The starting design is an antibody Fv modelled against a bacterial Rieske 2Fe-2S domain-containing protein.

Target sequence: MAAPLPLLLCRLDELADGAARGFDPAGCGQDSILMVRQGTHLYGYRDLCPHYGDTPMAWRRHAYLNADGTHIVCAAHGALFEIDSGACVRGPCLGQALTPIALTVDASGNVLLTSD

Starting design: VH: DVQLQESGPSLVKPSQTLSLTCSVTGDTVEYLFLSWIRKFPGNRLEYMGYVDVEGDTEYNPSLKSRISITRDTSKNQYYLDLNSVTTEDTATYYCANIPLEYWGQGTLVTVSA VL: DIVLTQSPATLSVTPGNSVSLSCRASQSIESWLHWYQQKSHESPRLLIKYASTRVSGIPSRFSGSGSGTDFTLSINSVETEDFGMYFCQQSYGFPPTFGGGTKLEIK

Predicted complex (target, then binder):
């Protein structure tokens, strides 16, 4: 039985401004979605490095950002990505981008996955 | 493929600084996060810390006052300095990428008077 | 630090038999648990990531299970090349930590 969309991922206030977090909505034991908050904006992407098409981005739980919080990083290959577009700006993935995920925040502050 | 190899002295005296080099070769060497891990006699492994692709570091709190990890990207080399060593620092030292998939061969460092 | 306790410390097994190695965490680490093999005079080799995902090129006789605090590495029909040390490692928190290891040896 598949969970229907839209799917609740978290509450907005559970993710601090400037923080990132992974999600495993299918319950497979490995995160498949990453999310980054910048102010009131949320940016969601597949947890999948485009370099080889199947490489997870984080080496440890929720570790999706570089040290100063300015870029999304693939720990395996060191690629850096723009938070607000997913575009690769450094490393072996230049010319490629993360796959965006459609997210919404409802009036009650729930963060919902609305399509895949 | 990525290949890693540790080098440095095999014997260090107490109170001295242990200094090791990790030389990296292969396809994507300029993009590595580089970790140092050590294995003590008795097979206990300890993660020491890493340096990221921008040169920022995070260290095991147990070593924070004594450890420094640096890199020279023009030489594809990474360095471990561990200050004020004692015989309890005797171990086999490894460098590895993150997520700890590619490891060097390891180098035994004995700390002895 | 998150403590990982591996048991048993040593397993003696006749090739062809199956074994299970245990790793227990001092707190929930969800599925952020990884398994390594280290043979004598070799570097560690990653076998299983995220509790149950076998790394490409690792024989299918290796499998991982568990979540939370209790994890198992299973080796179905042990081969002579499988003898050596096995370590679990968590990446839930910093620093990453390792279990004390299980030595798999010929009976």
């Amino acid at each position: 039985m598949a969970a229907p969309l839209p799917l609740l991922l978290c509450r907005l206030d559970e993710l601090a401004d400037g923080a990132a977090r992974g999600f495993d909505p299918a319950g497979c034991g490995q995160d498949s979605i990453l999310m980054v908050r910048q102010g009131t904006h949320l940016y969601g992407y597949r947890d999948l490095c485009p370099h080889y098409g199947d490489t997870p981005m984080a080496w440890r739980r929720h570790a999706y950002l570089n040290a100063d919080g300015t870029h999304i990083v693939c720990a395996a290959h060191g690629a850096l990505f723009e938070i607000d577009s997913g575009a690769c700006v450094r490393g072996p993935c230049l010319g490629q981008a993360l796959t965006p995920i459609a997210l919404t925040v409802d009036a009650s502050g729930n963060v919902l996955l609305t399509s895949d | 493929d990525v290949q890693l190899q540790e080098s440095g002295p095999s014997l260090v005296k107490p109170s001295q600084t242990l200094s090791l080099t990790c030389s990296v070769t292969g396809d994507t060497v300029e993009y590595l996060f580089l970790s140092w891990i050590r294995k003590f006699p008795g097979n206990r492994l300890e993660y020491m810390g890493y340096v990221d692709v921008e040169g920022d570091t995070e260290y095991n709190p147990s070593l924070k006052s004594r450890i420094s990890i640096t890199r020279d990207t023009s030489k594809n080399q990474y360095y471990l300095d561990l200050n004020s060593v004692t015989t309890e620092d005797t171990a086999t030292y490894y460098c590895a990428n993150i997520p700890l998939e590619y490891w060097g061969q390891g180098t035994l460092v004995t700390v002895s008077a | 630090d998150i403590v990982l306790t591996q048991s048993p410390a040593t397993l003696s097994v006749t090739p062809g038999n199956s074994v299970s190695l245990s790793c227990r965490a001092s707190q929930s680490i969800e599925s952020w648990l990884h398994w390594y093999q280290q043979k004598s005079h070799e570097s560690p080799r990653l076998l299983i990531k995220y509790a149950s995902t076998r790394v490409s090129g690792i024989p299918s006789r290796f499998s991982g299970s568990g979540s939370g605090t209790d994890f198992t590495l299973s080796i179905n029909s042990v081969e002579t090349e499988d003898f050596g040390m096995y370590f679990c490692q968590q990446s839930y928190g910093f620093p990453p930590t390792f279990g004390g290891g299980t030595k798999l040896e010929i009976k």

All structures here are computed, and every gain, loss or tie in binding is likewise a calculation, not a measurement. Numbering runs sequentially along each chain. Binder residues are marked VH or VL, and unmarked residues belong to the target.

Both chains gather around the target loop bearing Trp59, Arg60 and Arg61, with salt bridges from VH Glu58 to Arg60 and from VL Glu30 to Arg61. The first two VH CDRs cover a neighbouring patch that includes Val73, Gly78, Leu80 and Pro92.

## VH Y31F and VL S91R

Which is predicted to bind more tightly, this mutant or the starting design?

Result: The mutant, which becomes the current lead. In CDR-H1, VH Phe31 keeps the tyrosine's backbone hydrogen bond to Gly78 and its packing against Gly91 and Pro92, so the hydroxyl looks dispensable. In CDR-L3, VL Arg91 retains the serine's bonds to the Trp59 and Arg61 backbones and adds packing on Trp59. That added contact may help, but neither substitution is tested alone.

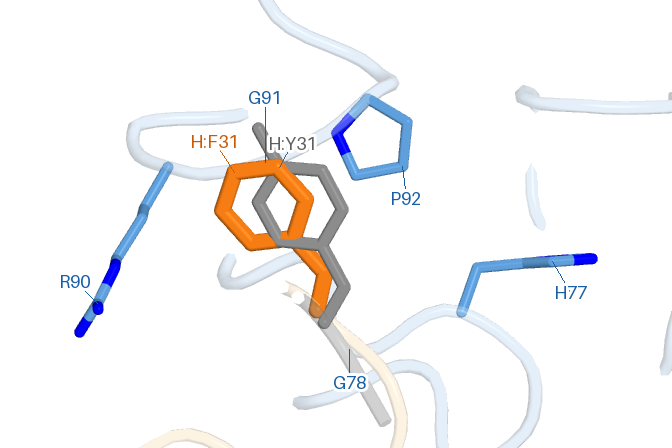
VH Y31F beside Gly78, Gly91 and Pro92, with the old side chain gray, the new one orange and target residues blue. Here and below, any dashes link polar atoms that lie close in one sampled model; the discussion ignores those that don't recur across predictions.

## VH V53P and VL S31D

How does this pair change predicted affinity?

Result: It lowers it sharply. In CDR-H2, VH Val53 rests on Gly78, whereas proline merely grazes Arg90 and may distort the loop. VL Asp31 stays against Gly29 and adds a hydrogen bond to the Gln30 backbone, while VH Glu54 gains a salt bridge to Arg90. These new bonds evidently fail to compensate, though either substitution could be responsible.

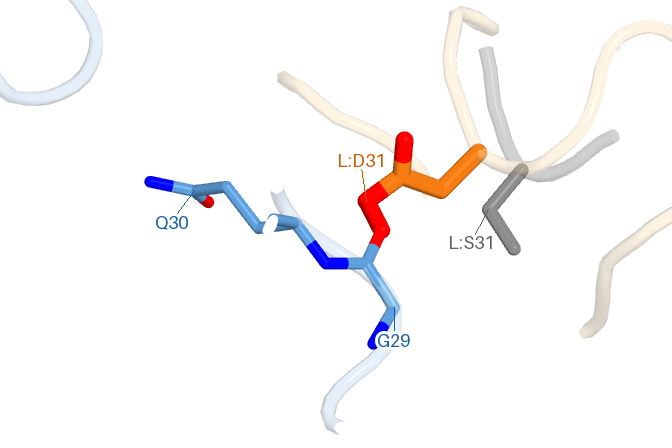
VL S31D next to Gly29 and Gln30.

## VH P99R

Consider VH P99R, in CDR-H3. Does it raise, lower or preserve modelled binding?

Result: It raises it, and this mutant is now the current lead. The proline touches only Ala76. Arginine keeps that contact, lies against Trp59 and Ala75, and hydrogen-bonds to the Pro56 backbone. A long side chain with a donor at its tip seems to suit this spot, even though VH Tyr47 loses touch with Trp59.

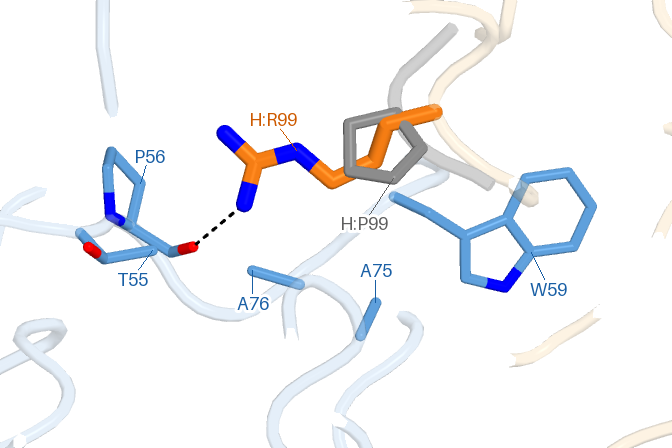
VH P99R among Pro56, Trp59, Ala75 and Ala76.

## VL R91Q and VL Y92R

Is binding expected to be better after these two substitutions?

Result: No, it is far worse. VL Gln91 preserves both backbone bonds but gives up the packing on Trp59. VL Arg92 loses the tyrosine's hydrogen bond to Arg61 and brings a positive charge close to that positive residue. Lost packing and repulsion could both contribute.

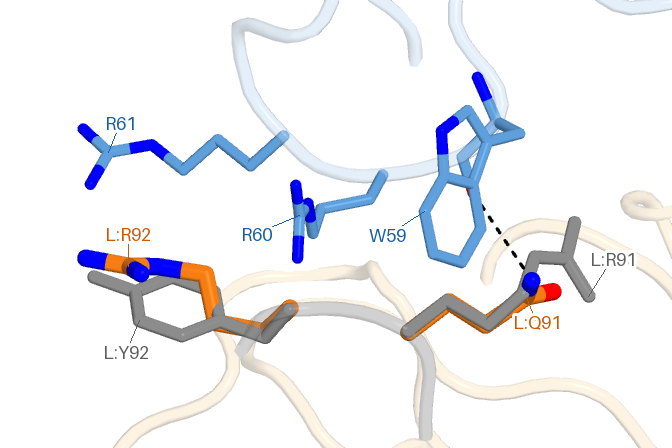
VL R91Q and VL Y92R alongside Trp59, Arg60 and Arg61.

## VH F31H and VL P96L

Is this mutant a predicted gain or a loss?

Result: Seemingly neither, so the current lead stands. VH His31 still meets Gly91 and Pro92, but trades the phenylalanine's packing and backbone bond at Gly78 for contact with His77. VL Leu96 lies against Trp59 as proline does, although VL Trp32 loses its contact there. Together, the two appear tolerated.

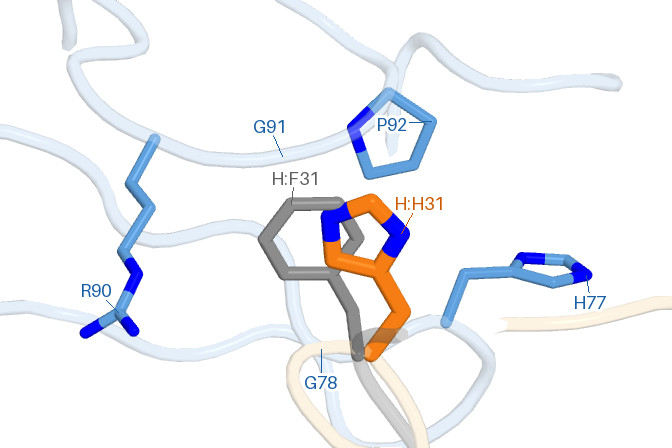
VH F31H near His77, Gly78, Gly91 and Pro92.

## VL W32F and VL Y92K

Relative to the current lead, is this a tighter or a looser binder in the model?

Result: Much looser. In CDR-L1, VL Trp32 spans Trp59, Arg60 and Arg61, while the smaller phenylalanine reaches only Arg61. VL Lys92 still lies against Arg61, but without the tyrosine's hydrogen bond. Reduced aromatic coverage and a positive charge beside arginine are both plausible causes.

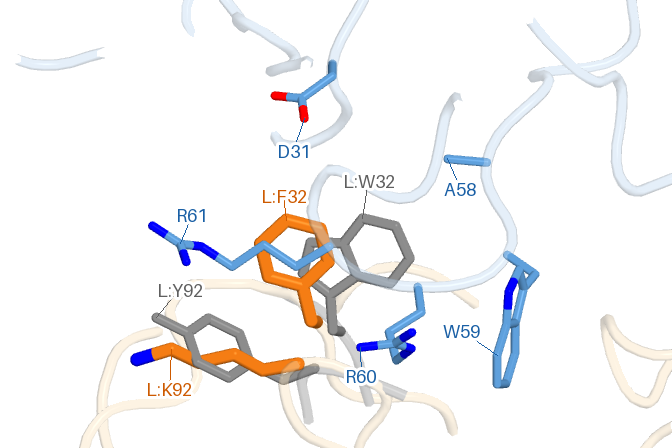
VL W32F and VL Y92K facing Trp59, Arg60 and Arg61.

## VH F33P

Which has the higher computed affinity, VH F33P or the current lead?

Result: They look equivalent, and the substitution is not kept. The CDR-H1 phenylalanine touches Val73, Ala75 and Gly78, while proline touches only Ala75. The ring apparently contributes little overall.

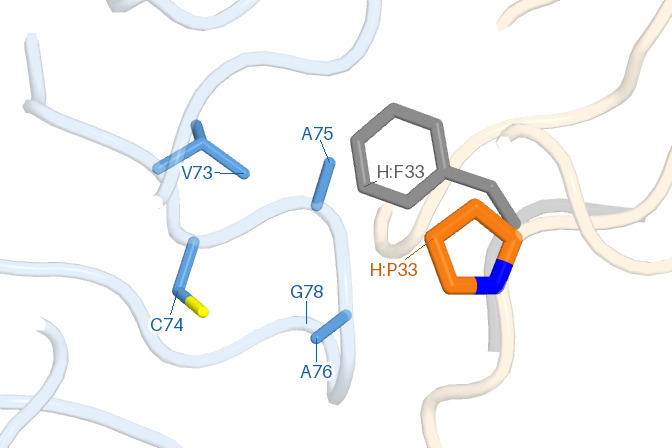
VH F33P near Val73, Ala75 and Gly78.

## VH F33P and VH V53Q

What happens to predicted affinity when these two are combined?

Result: It rises, and both enter the current lead. Where valine meets only Gly78, VH Gln53 also reaches Val73 and Leu80 and forms a backbone-mediated hydrogen bond with Arg90. VH Pro33 now sits against His77 and Gly78, and VH Thr28 gains contact with His51. Since F33P alone is neutral, glutamine probably drives the gain, though it may need the room that proline leaves.

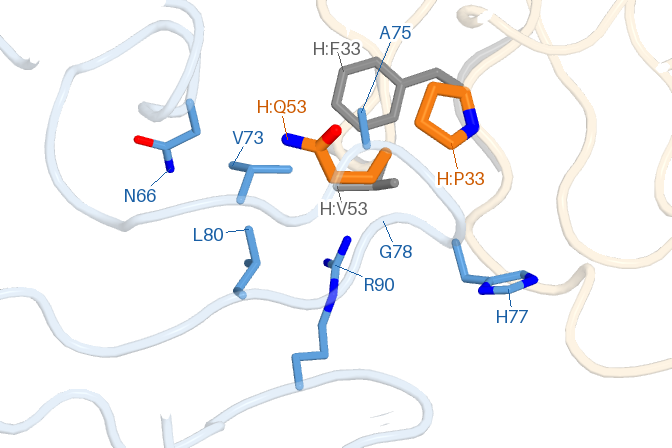
VH V53Q and VH F33P around Val73, His77, Gly78, Leu80 and Arg90.

## VL E30D

Does shortening this CDR-L1 acid raise, lower or preserve modelled binding?

Result: It preserves it, and the current lead is unchanged. Glutamate lies along Arg61 and forms a salt bridge, whereas aspartate scarcely reaches it. The bridge may be worth little, as is common for charge pairs exposed to water.

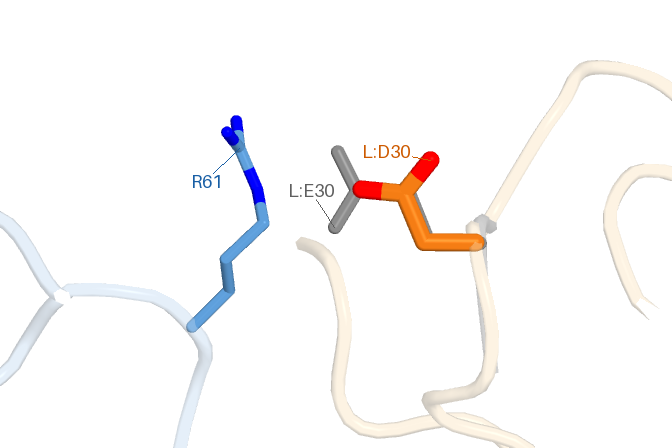
VL E30D beside Arg61.

## VL Y50R

Is binding predicted to improve with this CDR-L2 substitution?

Result: No, it stays about the same, so tyrosine remains. Arginine exchanges packing on Gln30 for a hydrogen bond to the Gly29 backbone. Elsewhere, VH gains contact with His77 and VL Tyr92 loses its bond to Arg61. The trades seem to cancel.

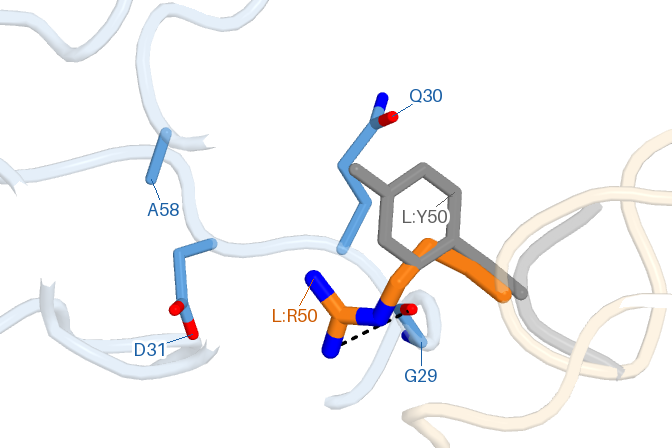
VL Y50R near Gly29 and Gln30.

## VH T28Y

Would this larger CDR-H1 side chain be a computed gain or a loss?

Result: Apparently a wash, and threonine stays. Tyrosine keeps the contacts with His51 and Pro92 and adds His77, but VH Phe31 stops packing on Gly78. The extra bulk fits without evident benefit.

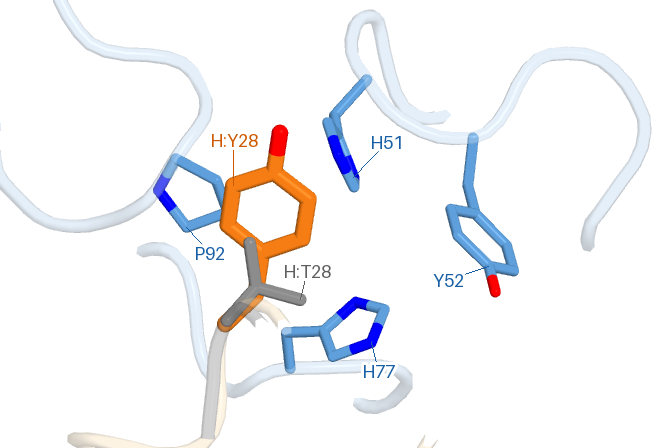
VH T28Y among His51, His77 and Pro92.

## VH E54Q

Does this CDR-H2 mutant bind more tightly or more loosely than the current lead, as modelled?

Result: Far more loosely. Glutamine, like glutamate, hydrogen-bonds to Asn66 and packs against Asn66 and Leu80, so its direct contacts do not explain the drop. The missing negative charge may matter with Arg90 nearby, although the current lead has no salt bridge there.

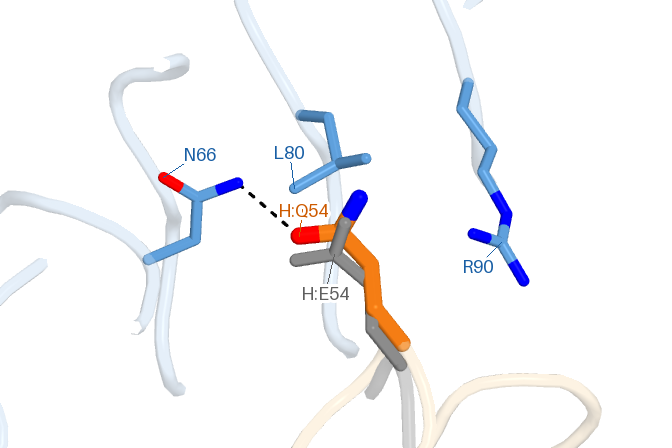
VH E54Q with Asn66, Leu80 and Arg90.

## VL P96Y

Between VL P96Y and the current lead, which is expected to hold the target better?

Result: The current lead, by a wide margin. Tyrosine touches Trp59 just as proline does, but VL Trp32 and VL Phe94 both lose contact with that tryptophan. Given that leucine is tolerated in the earlier pair, the bulky ring probably crowds this part of CDR-L3.

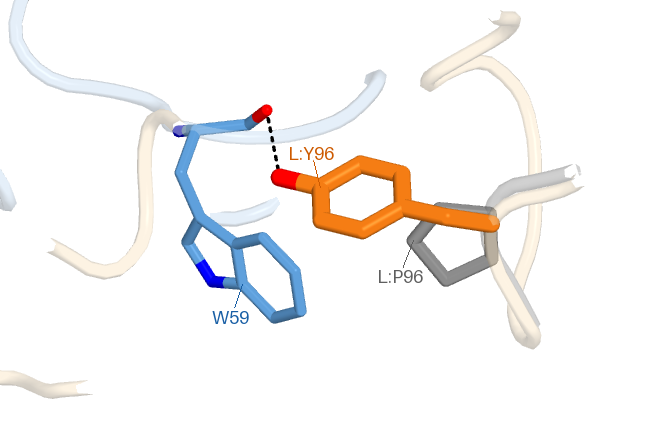
VL P96Y against Trp59.

## VH Q53V and VH I98L

How do these substitutions affect predicted affinity?

Result: They lower it. VH Val53 keeps Gly78 and Leu80 but loses Val73 and the bond to Arg90. In CDR-H3, VH Leu98 retains Trp59 but loses Ala75, and VH Arg99 comes away from Ala76. This fits a useful role for VH Gln53, though the leucine may share the blame.

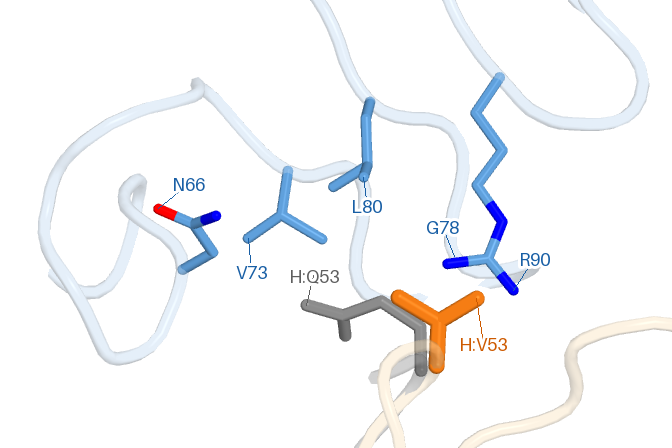
VH Q53V near Val73, Gly78, Leu80 and Arg90.

## VL Y92S

Consider VL Y92S. Is computed binding raised, lowered or preserved?

Result: Preserved, and the substitution is not kept. Serine gives up the tyrosine's packing and hydrogen bond with Arg61 and only brushes Arg60 and Arg61, while VL Trp32 and VL Tyr50 pick up Ala58 and Pro56, respectively. The earlier losses with arginine or lysine here therefore probably reflect positive charge or the accompanying substitutions, more than the missing tyrosine.

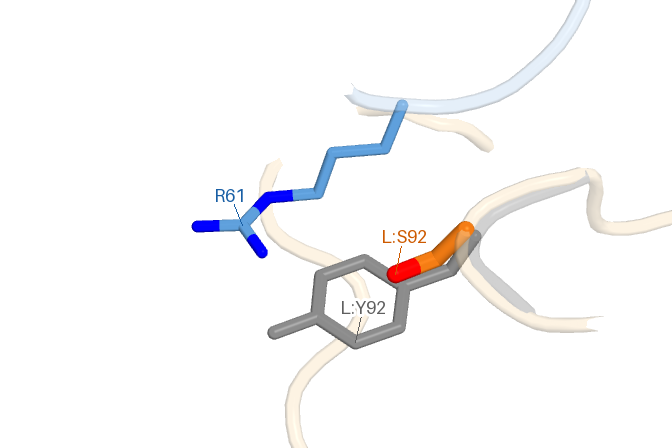
VL Y92S beside Arg61.

## What the predictions favor

The best design overall carries VH Y31F, F33P, V53Q and P99R with VL S91R. It is predicted to bind far better than the starting design, with a confidently modelled interface.

Final design: VH: DVQLQESGPSLVKPSQTLSLTCSVTGDTVEFLPLSWIRKFPGNRLEYMGYVDQEGDTEYNPSLKSRISITRDTSKNQYYLDLNSVTTEDTATYYCANIRLEYWGQGTLVTVSA VL: DIVLTQSPATLSVTPGNSVSLSCRASQSIESWLHWYQQKSHESPRLLIKYASTRVSGIPSRFSGSGSGTDFTLSINSVETEDFGMYFCQQRYGFPPTFGGGTKLEIK

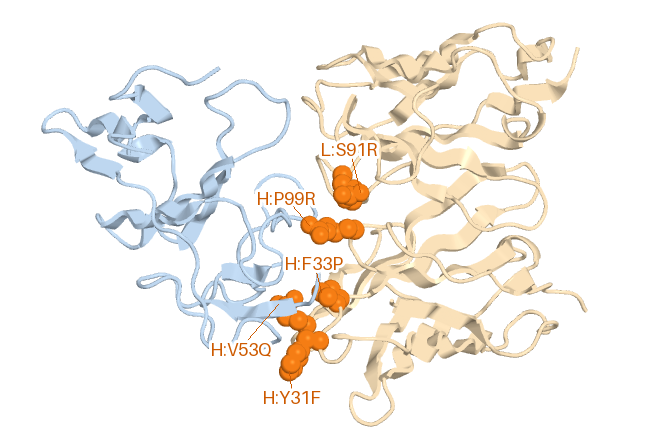
The final complex, with the target pale blue, the binder pale orange and the side chains that differ from the start as orange spheres.

The predictions favor a binder that surrounds Trp59. The clearest single gain is arginine at VH 99, which combines packing there with a bond to the target backbone. Arginine at VL 91, tryptophan at VL 32 and isoleucine at VH 98 also look useful, though each is tested only in a pair. On the neighbouring patch, the models prefer glutamine at VH 53, alongside proline at VH 33, and a negatively charged glutamate at VH 54.

VH 28 and 31 and VL 30 and 50 accept the alternatives tried, and VL 92 can shrink to serine. The predictions argue against neutralizing VH 54 or placing a bulky ring at VL 96 and, less certainly, against proline at VH 53 or a positive charge at VL 92 beside Arg61.